The target is an Lrp/AsnC family transcriptional regulator from a Thermoprotei archaeon.

Target sequence: MSGKTLDKLDIRLLSELFKDSRTSFSKLSKILKVPRTTIINRVERLIKNGIVRKFTIIPGYQNLGYIFLAFVLVRVRRGGGVRVSSTQVSLAKRILEESSMRENLPWVEEAHIITGEYDILLKVRAKNWEEISRFLIEYLAGLEEVEHTNTLLCLLTVDEQRTPPLARDFEKR

Starting minibinder: MSVRVLDRFEVTRRGDTLTLEIRQDDDGVPYLVVRFRDASGKEYSDRVYIAAGSARADSKRDAAAELYELAKAIVEARQ

Co-folded model of the target and the binder:
Amino acid sequence: MSGKTLDKLDIRLLSELFKDSRTSFSKLSKILKVPRTTIINRVERLIKNGIVRKFTIIPGYQNLGYIFLAFVLVRVRRGGGVRVSSTQVSLAKRILEESSMRENLPWVEEAHIITGEYDILLKVRAKNWEEISRFLIEYLAGLEEVEHTNTLLCLLTVDEQRTPPLARDFEKR
Amino acid sequence: MSVRVLDRFEVTRRGDTLTLEIRQDDDGVPYLVVRFRDASGKEYSDRVYIAAGSARADSKRDAAAELYELAKAIVEARQ
Repeated sequence: MSGKTLDKLDIRLLSELFKDSRTSFSKLSKILKVPRTTIINRVERLIKNGIVRKFTIIPGYQNLGYIFLAFVLVRVRRGGGVRVSSTQVSLAKRILEESSMRENLPWVEEAHIITGEYDILLKVRAKNWEEISRFLIEYLAGLEEVEHTNTLLCLLTVDEQRTPPLARDFEKR
Repeated sequence: MSVRVLDRFEVTRRGDTLTLEIRQDDDGVPYLVVRFRDASGKEYSDRVYIAAGSARADSKRDAAAELYELAKAIVEARQ
């Protein structure tokens, strides 16, 4: 049973879905030269195995009013000789939840636990300077767990949401 | 080696102190330092950088202007 090993058809199917996931099963059947029922079964298997997590859209964030993008590095306070339980994951989850619920906070799109001088990396989208200001001065400054942050305002996104080179990796096998 | 302070703002309210400095590093790159100290002595700080892209012509002047806008927004939100 090869439930988690991708074969050549899986790679070709994923490549077509990366181009346009709204492509009909009938059209995929014609492109890939396999029966439509085979396409259906392969997509179901890819979902069941966690290879495809969900179908969604990538919006034009600027057209939704999110004209600012920032990456915020967060340093969590260390105890001064007192053991401080790790709150990094719980803090990151709380930031994600509260940014989605509170008005006038920016949208925190992603949160990652990282190594080095900083503990959490946040990807943050904001509609205006006031949202950024409130996030830094009212929200982050008010969190007892946060020692300091480093904010990198993004001037230009050169590219994002690129697809992995699956065909390249498969052919090397 | 040397940090140059381009501008400084300070707002004090009910024992809380907010200090904003627009600084320039050794390479001439501007950044904003935000420092906050509450009445209990708890401190928070942030450094705000605007990363320069491949378009060098826009980086220095545009970055400083963006940092001044953020600093103004922070001061206005505090008042």

All structures and binding effects described here are computed, not measured.

## Variant 1

What happens with the binder swaps Y49E, in strand 4, and A77N, in the helix?

Result: Predicted binding is much stronger, and this becomes the working design. E49 keeps the tyrosine's backbone hydrogen bonds to target T151 and L153 but no longer rests against N150. Where alanine hardly reached the target, N77 hydrogen-bonds to its S133, R134 and E138. That polar network may explain the gain, though neither swap is tested alone.

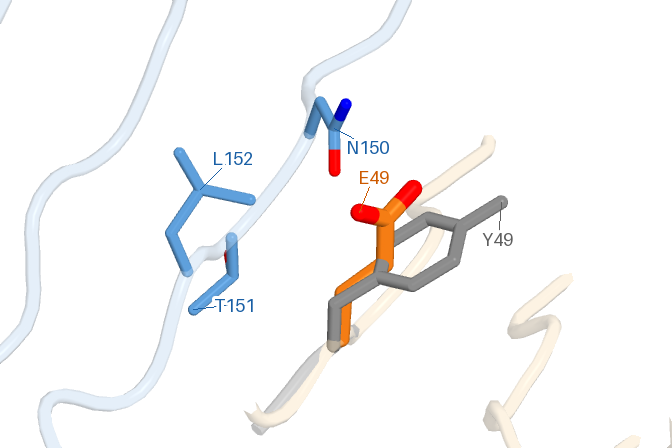
Y49E beside target N150, T151 and L152, with the old side chain gray, the new orange and target residues blue. Dashes in these pictures mark polar contacts in a single prediction; the text follows the consensus of the predictions, so the two can differ.

## Variant 2

What about E49D with the helix swap E66T?

Result: Predicted binding is essentially unchanged, so neither is kept. The shorter D49 adds a hydrogen bond to target N150, while T66 lies against target W129 as glutamate did.

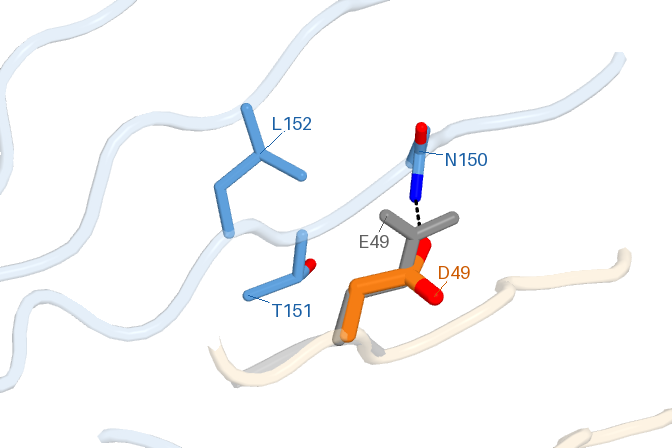
E49D with target N150, T151 and L152.

## Variant 3

Does K42R, in strand 4, make a difference?

Result: The variant is predicted to bind about as tightly, and K42 stays. Both side chains hydrogen-bond to the backbone of target A141, and both put a positive charge near target R77.

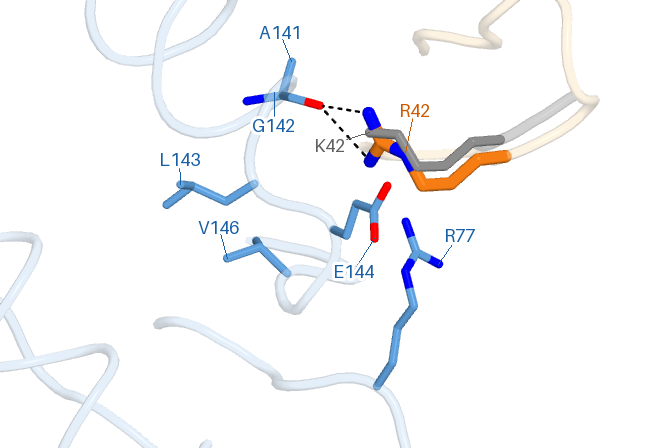
K42R among target R77, A141, E144 and their neighbors.

## Variant 4

How does S45D, further along that strand, fare?

Result: It is predicted to destabilize the complex. Aspartate keeps serine's backbone pairing with target T149 and adds a hydrogen bond to H148, but binder N77 loses contact with target I137. The larger side chain may subtly shift the fit.

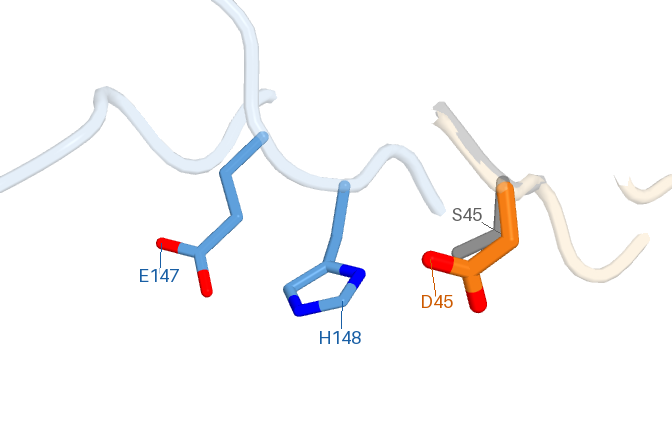
S45D beside target E147 and H148.

## Variant 5

What follows from E43W in strand 4 and L70T in the helix?

Result: Predicted binding is far weaker, with no reliable bound arrangement. E43 had a backbone hydrogen bond with target R77, and L70 nestled against target W129 and I132. Small, polar threonine may cover that hydrophobic patch poorly, but the bulky tryptophan could also contribute.

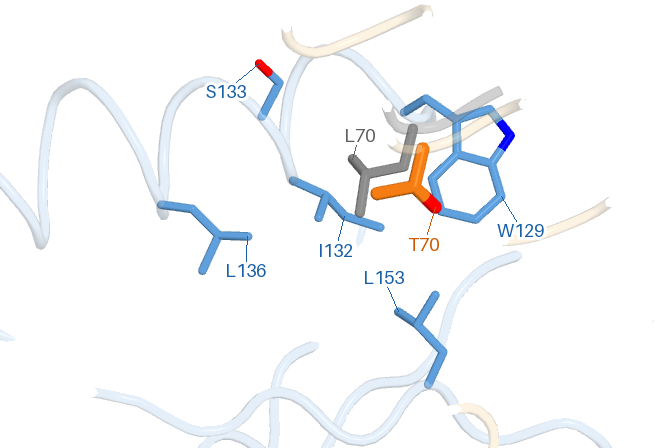
L70T with target W129, I132, S133, L136 and L153.

## Variant 6

And L18M in strand 2, together with the loop swap A51K?

Result: This variant is predicted to bind much more weakly, and its position on the target is uncertain. L18 touched target I137, while A51 only grazed target L153 and L155. A charged lysine might suit those leucines badly, although the two swaps cannot be separated.

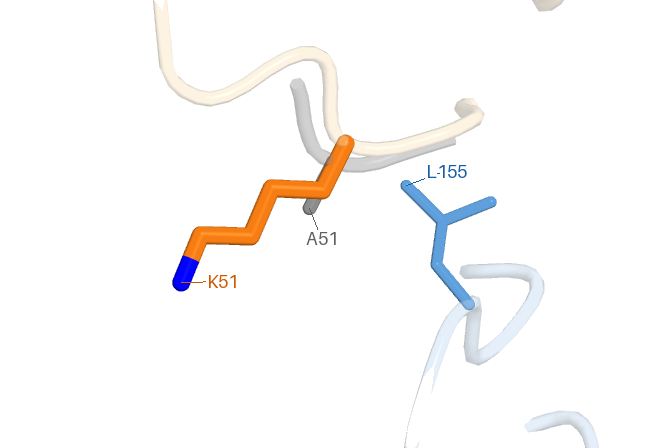
A51K near target L155.

## Variant 7

What does the helix swap I74N do alone?

Result: Predicted binding weakens sharply, leaving no trustworthy model of the complex. Isoleucine sat against target S133 and I137. A polar amide probably cannot replace that hydrophobic contact.

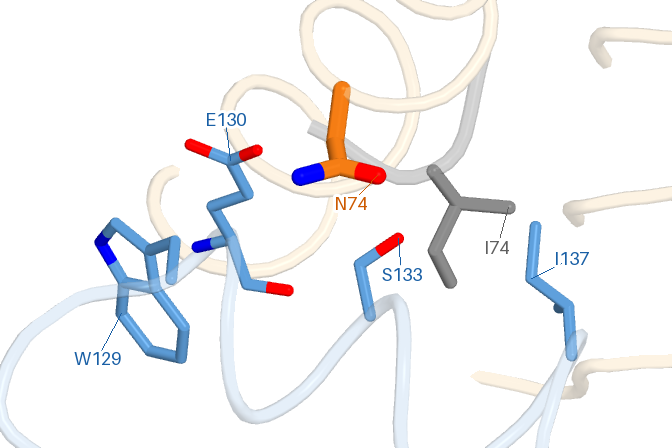
I74N laid onto the earlier design's pose, with target W129, E130, S133 and I137.

## Variant 8

How does the complex respond to A51L and the helix swap A73Y?

Result: The pair is predicted to destabilize it. L51 gains contact with target L152 and backbone pairing with L153, and Y73 extends beyond target W129 to E130. However, binder N77 loses target I137 and E138, and binder D46 loses a hydrogen bond to target T151. The added bulk may displace these contacts.

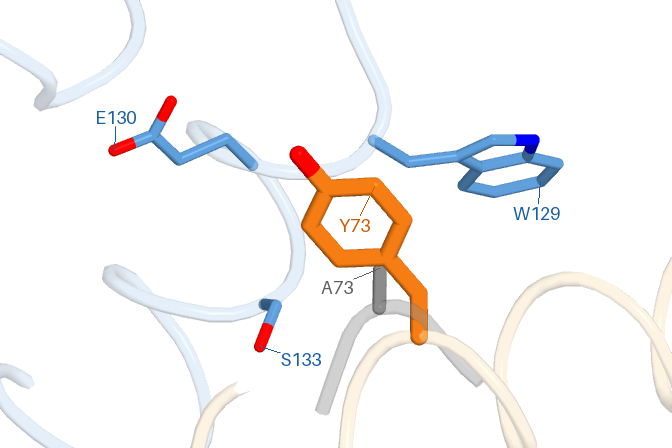
A73Y beside target W129, E130 and S133.

## Variant 9

What comes of F36S, in strand 3, combined with L70M?

Result: Predicted binding is much weaker. Serine scarcely reaches target A141, which phenylalanine covered, and M70 keeps target W129 but loses I132. Binder N77 again loses target I137 and E138. Reduced hydrophobic packing at either swapped position could be responsible.

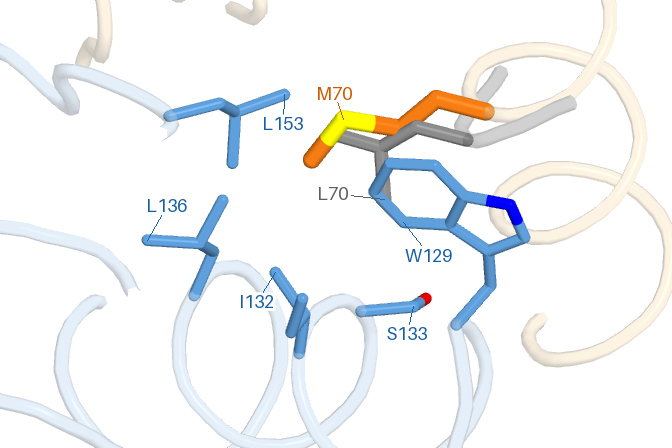
L70M with target W129, I132, S133, L136 and L153.

## Variant 10

What if Y44H, in strand 4, accompanies N77A?

Result: The swaps are predicted to destabilize the complex greatly, and no dependable pose emerges. Y44 lay among target L140, A141 and V146 and hydrogen-bonded to T149. Histidine is smaller and more polar, while alanine cannot make N77's side-chain hydrogen bonds, so both may matter.

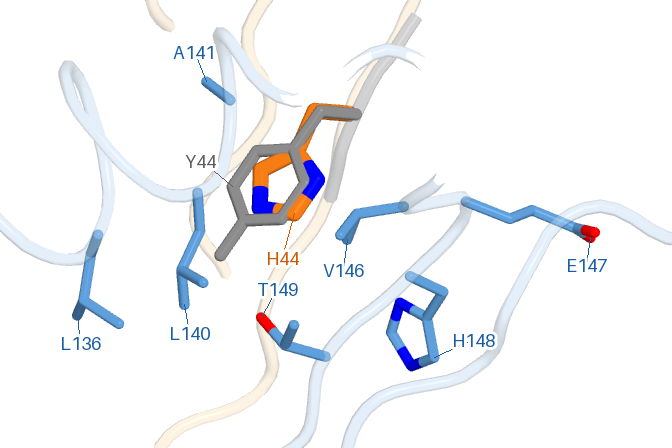
Y44H among target L136, L140, A141 and V146 through T149.

## Variant 11

How do E66R and L70Q work together on the helix?

Result: The variant is predicted to bind far more weakly. R66 only brushes target W129, and Q70 trades target I132 for E130 and S133. Binder E69 and A73 leave target W129 as binder L67 moves in, suggesting that the helix shifts. Every variant replacing L70 fares badly, though each carries a second swap.

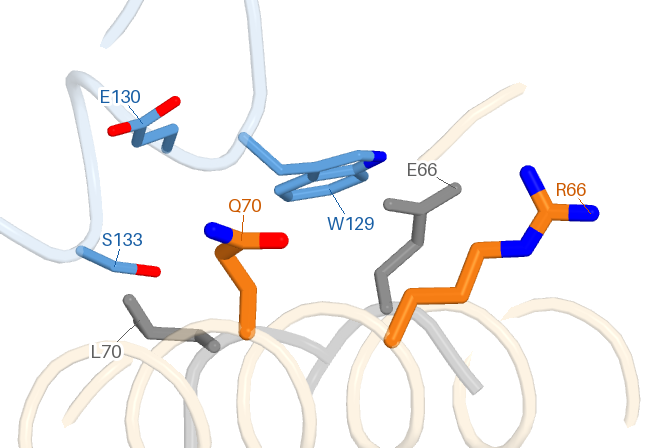
L70Q and E66R near target W129, E130 and S133, with the old binder laid onto the new pose.

## Variant 12

What is the effect of S45N with I74V?

Result: Predicted binding is far weaker. N45 keeps its backbone pairing and touches target H148, while V74 meets target S133 and I137 as isoleucine did. The contacts do not explain the drop, though the smaller valine may fill its space less well.

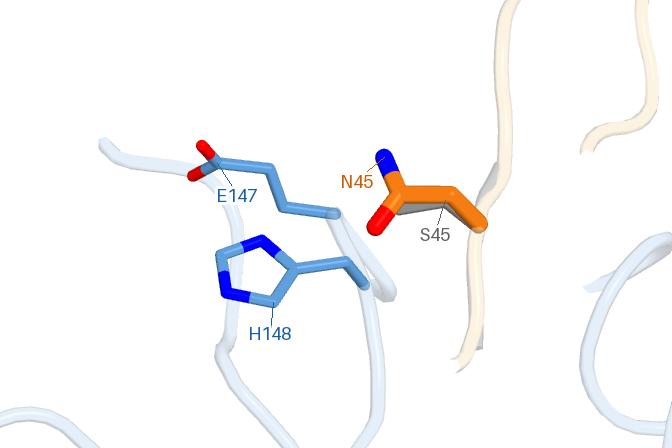
S45N beside target E147 and H148.

## Variant 13

Where do E49Q and A73V lead?

Result: To weaker predicted binding. Q49 preserves glutamate's contacts, and V73 reaches target E130 as well as W129. Binder N77 and R78 both lose target I137, and N77 loses its bond to target E138. As with tyrosine, extra bulk at 73 may push the helix away, but neither case is isolated.

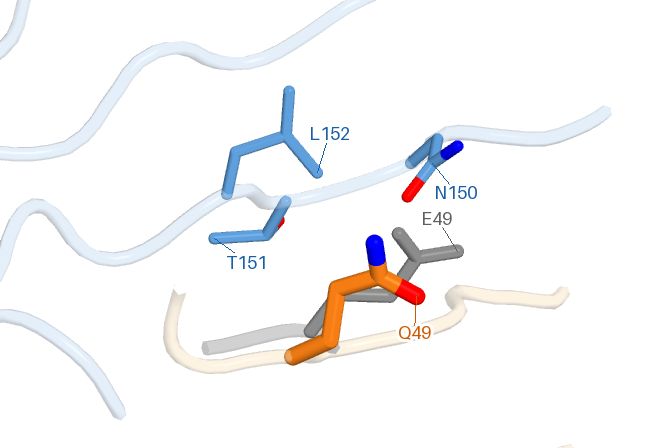
E49Q with target N150, T151 and L152.

## Variant 14

What does I74M do by itself?

Result: It is predicted to stabilize the complex and joins the working design. Methionine retains target S133 and I137 and also reaches L136, which binder Y44 now touches too. Its longer, flexible side chain probably fills this hydrophobic site better, even though binder N77 gives up its hydrogen bond to target S133.

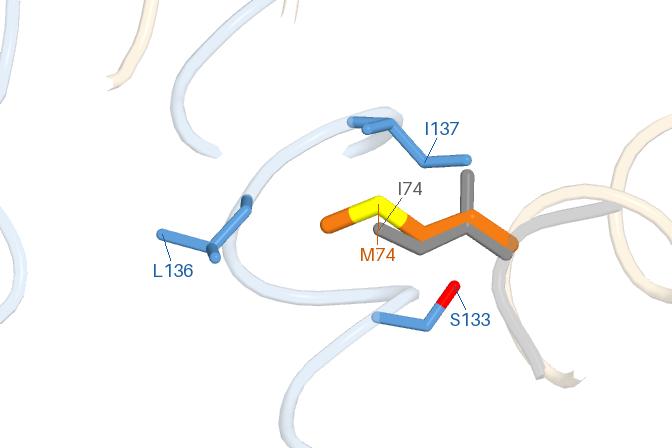
I74M against target S133, L136 and I137.

## Variant 15

How about L18I with the helix swap E69A?

Result: The variant is predicted to bind more weakly. I18 still meets target I137, and A69 still meets target W129. The cost may lie elsewhere: despite new hydrogen bonds from binder S45 and N77, binder D46 loses its bonds to the backbone of target N150 and T151.

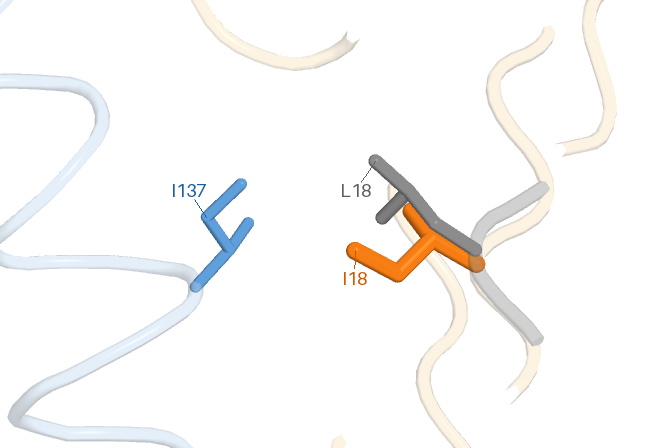
L18I beside target I137.

## Variant 16

What changes with D16E, in strand 2, and E66A?

Result: Predicted binding is stronger, and both swaps enter the working design. Neither residue at 16 makes a lasting target contact, while A66 touches target W129 as glutamate did. Binder K42 gains contact with target R77. Alanine may suit the helix and the neighboring tryptophan ring, but the contacts do not settle the cause.

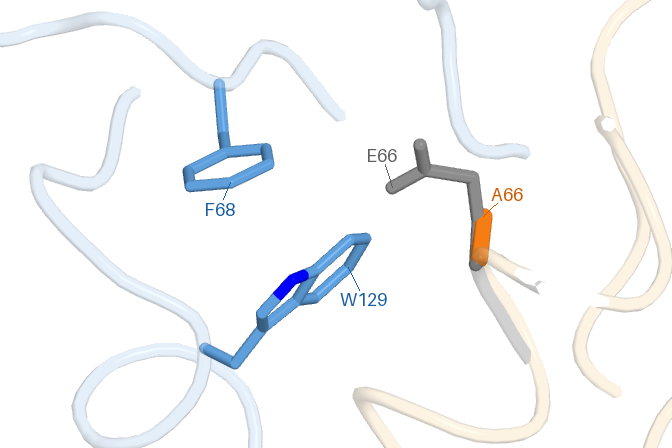
E66A near target F68 and W129.

## The resulting design

Variant 16 is the best overall. It carries D16E, Y49E, E66A, I74M and A77N, and is predicted to bind much more tightly than the starting minibinder.

Final sequence: MSVRVLDRFEVTRRGETLTLEIRQDDDGVPYLVVRFRDASGKEYSDRVEIAAGSARADSKRDAAAALYELAKAMVENRQ

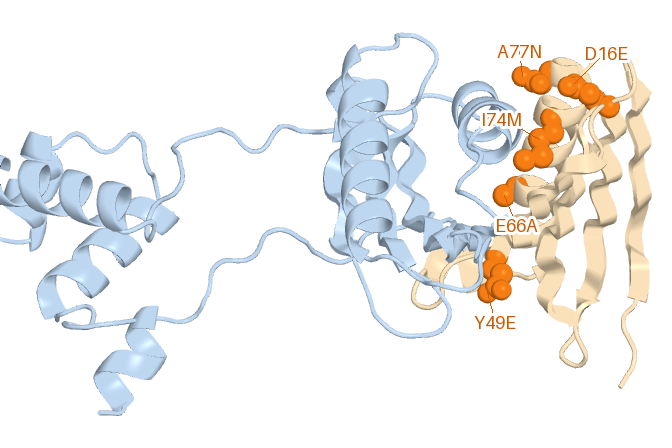
The whole final complex, with the target pale blue, the binder pale orange and changed side chains as orange spheres.

## What does this target want from a binder?

The predictions favor a strand that pairs, backbone to backbone, with target T149 through L153. Along it, they favor aromatic Y44 against target L136, L140, A141 and V146, a small serine at 45, and D46 hydrogen-bonding to target T149 through T151. Binder V48 and I50 cover target L153, and position 49 appears to accept either acidic residue.

On the binder's helix, they favor hydrophobic L70 against target W129 and I132, long nonpolar M74 against target L136 and I137, and polar N77 near target E138. Alanines at 66 and 73 sit comfortably beside target W129.

The clearest things to avoid are asparagine at 74 and aspartate at 45. Evidence from paired swaps also argues, less firmly, against replacing L70, enlarging A73 or A51, and shrinking F36 or Y44.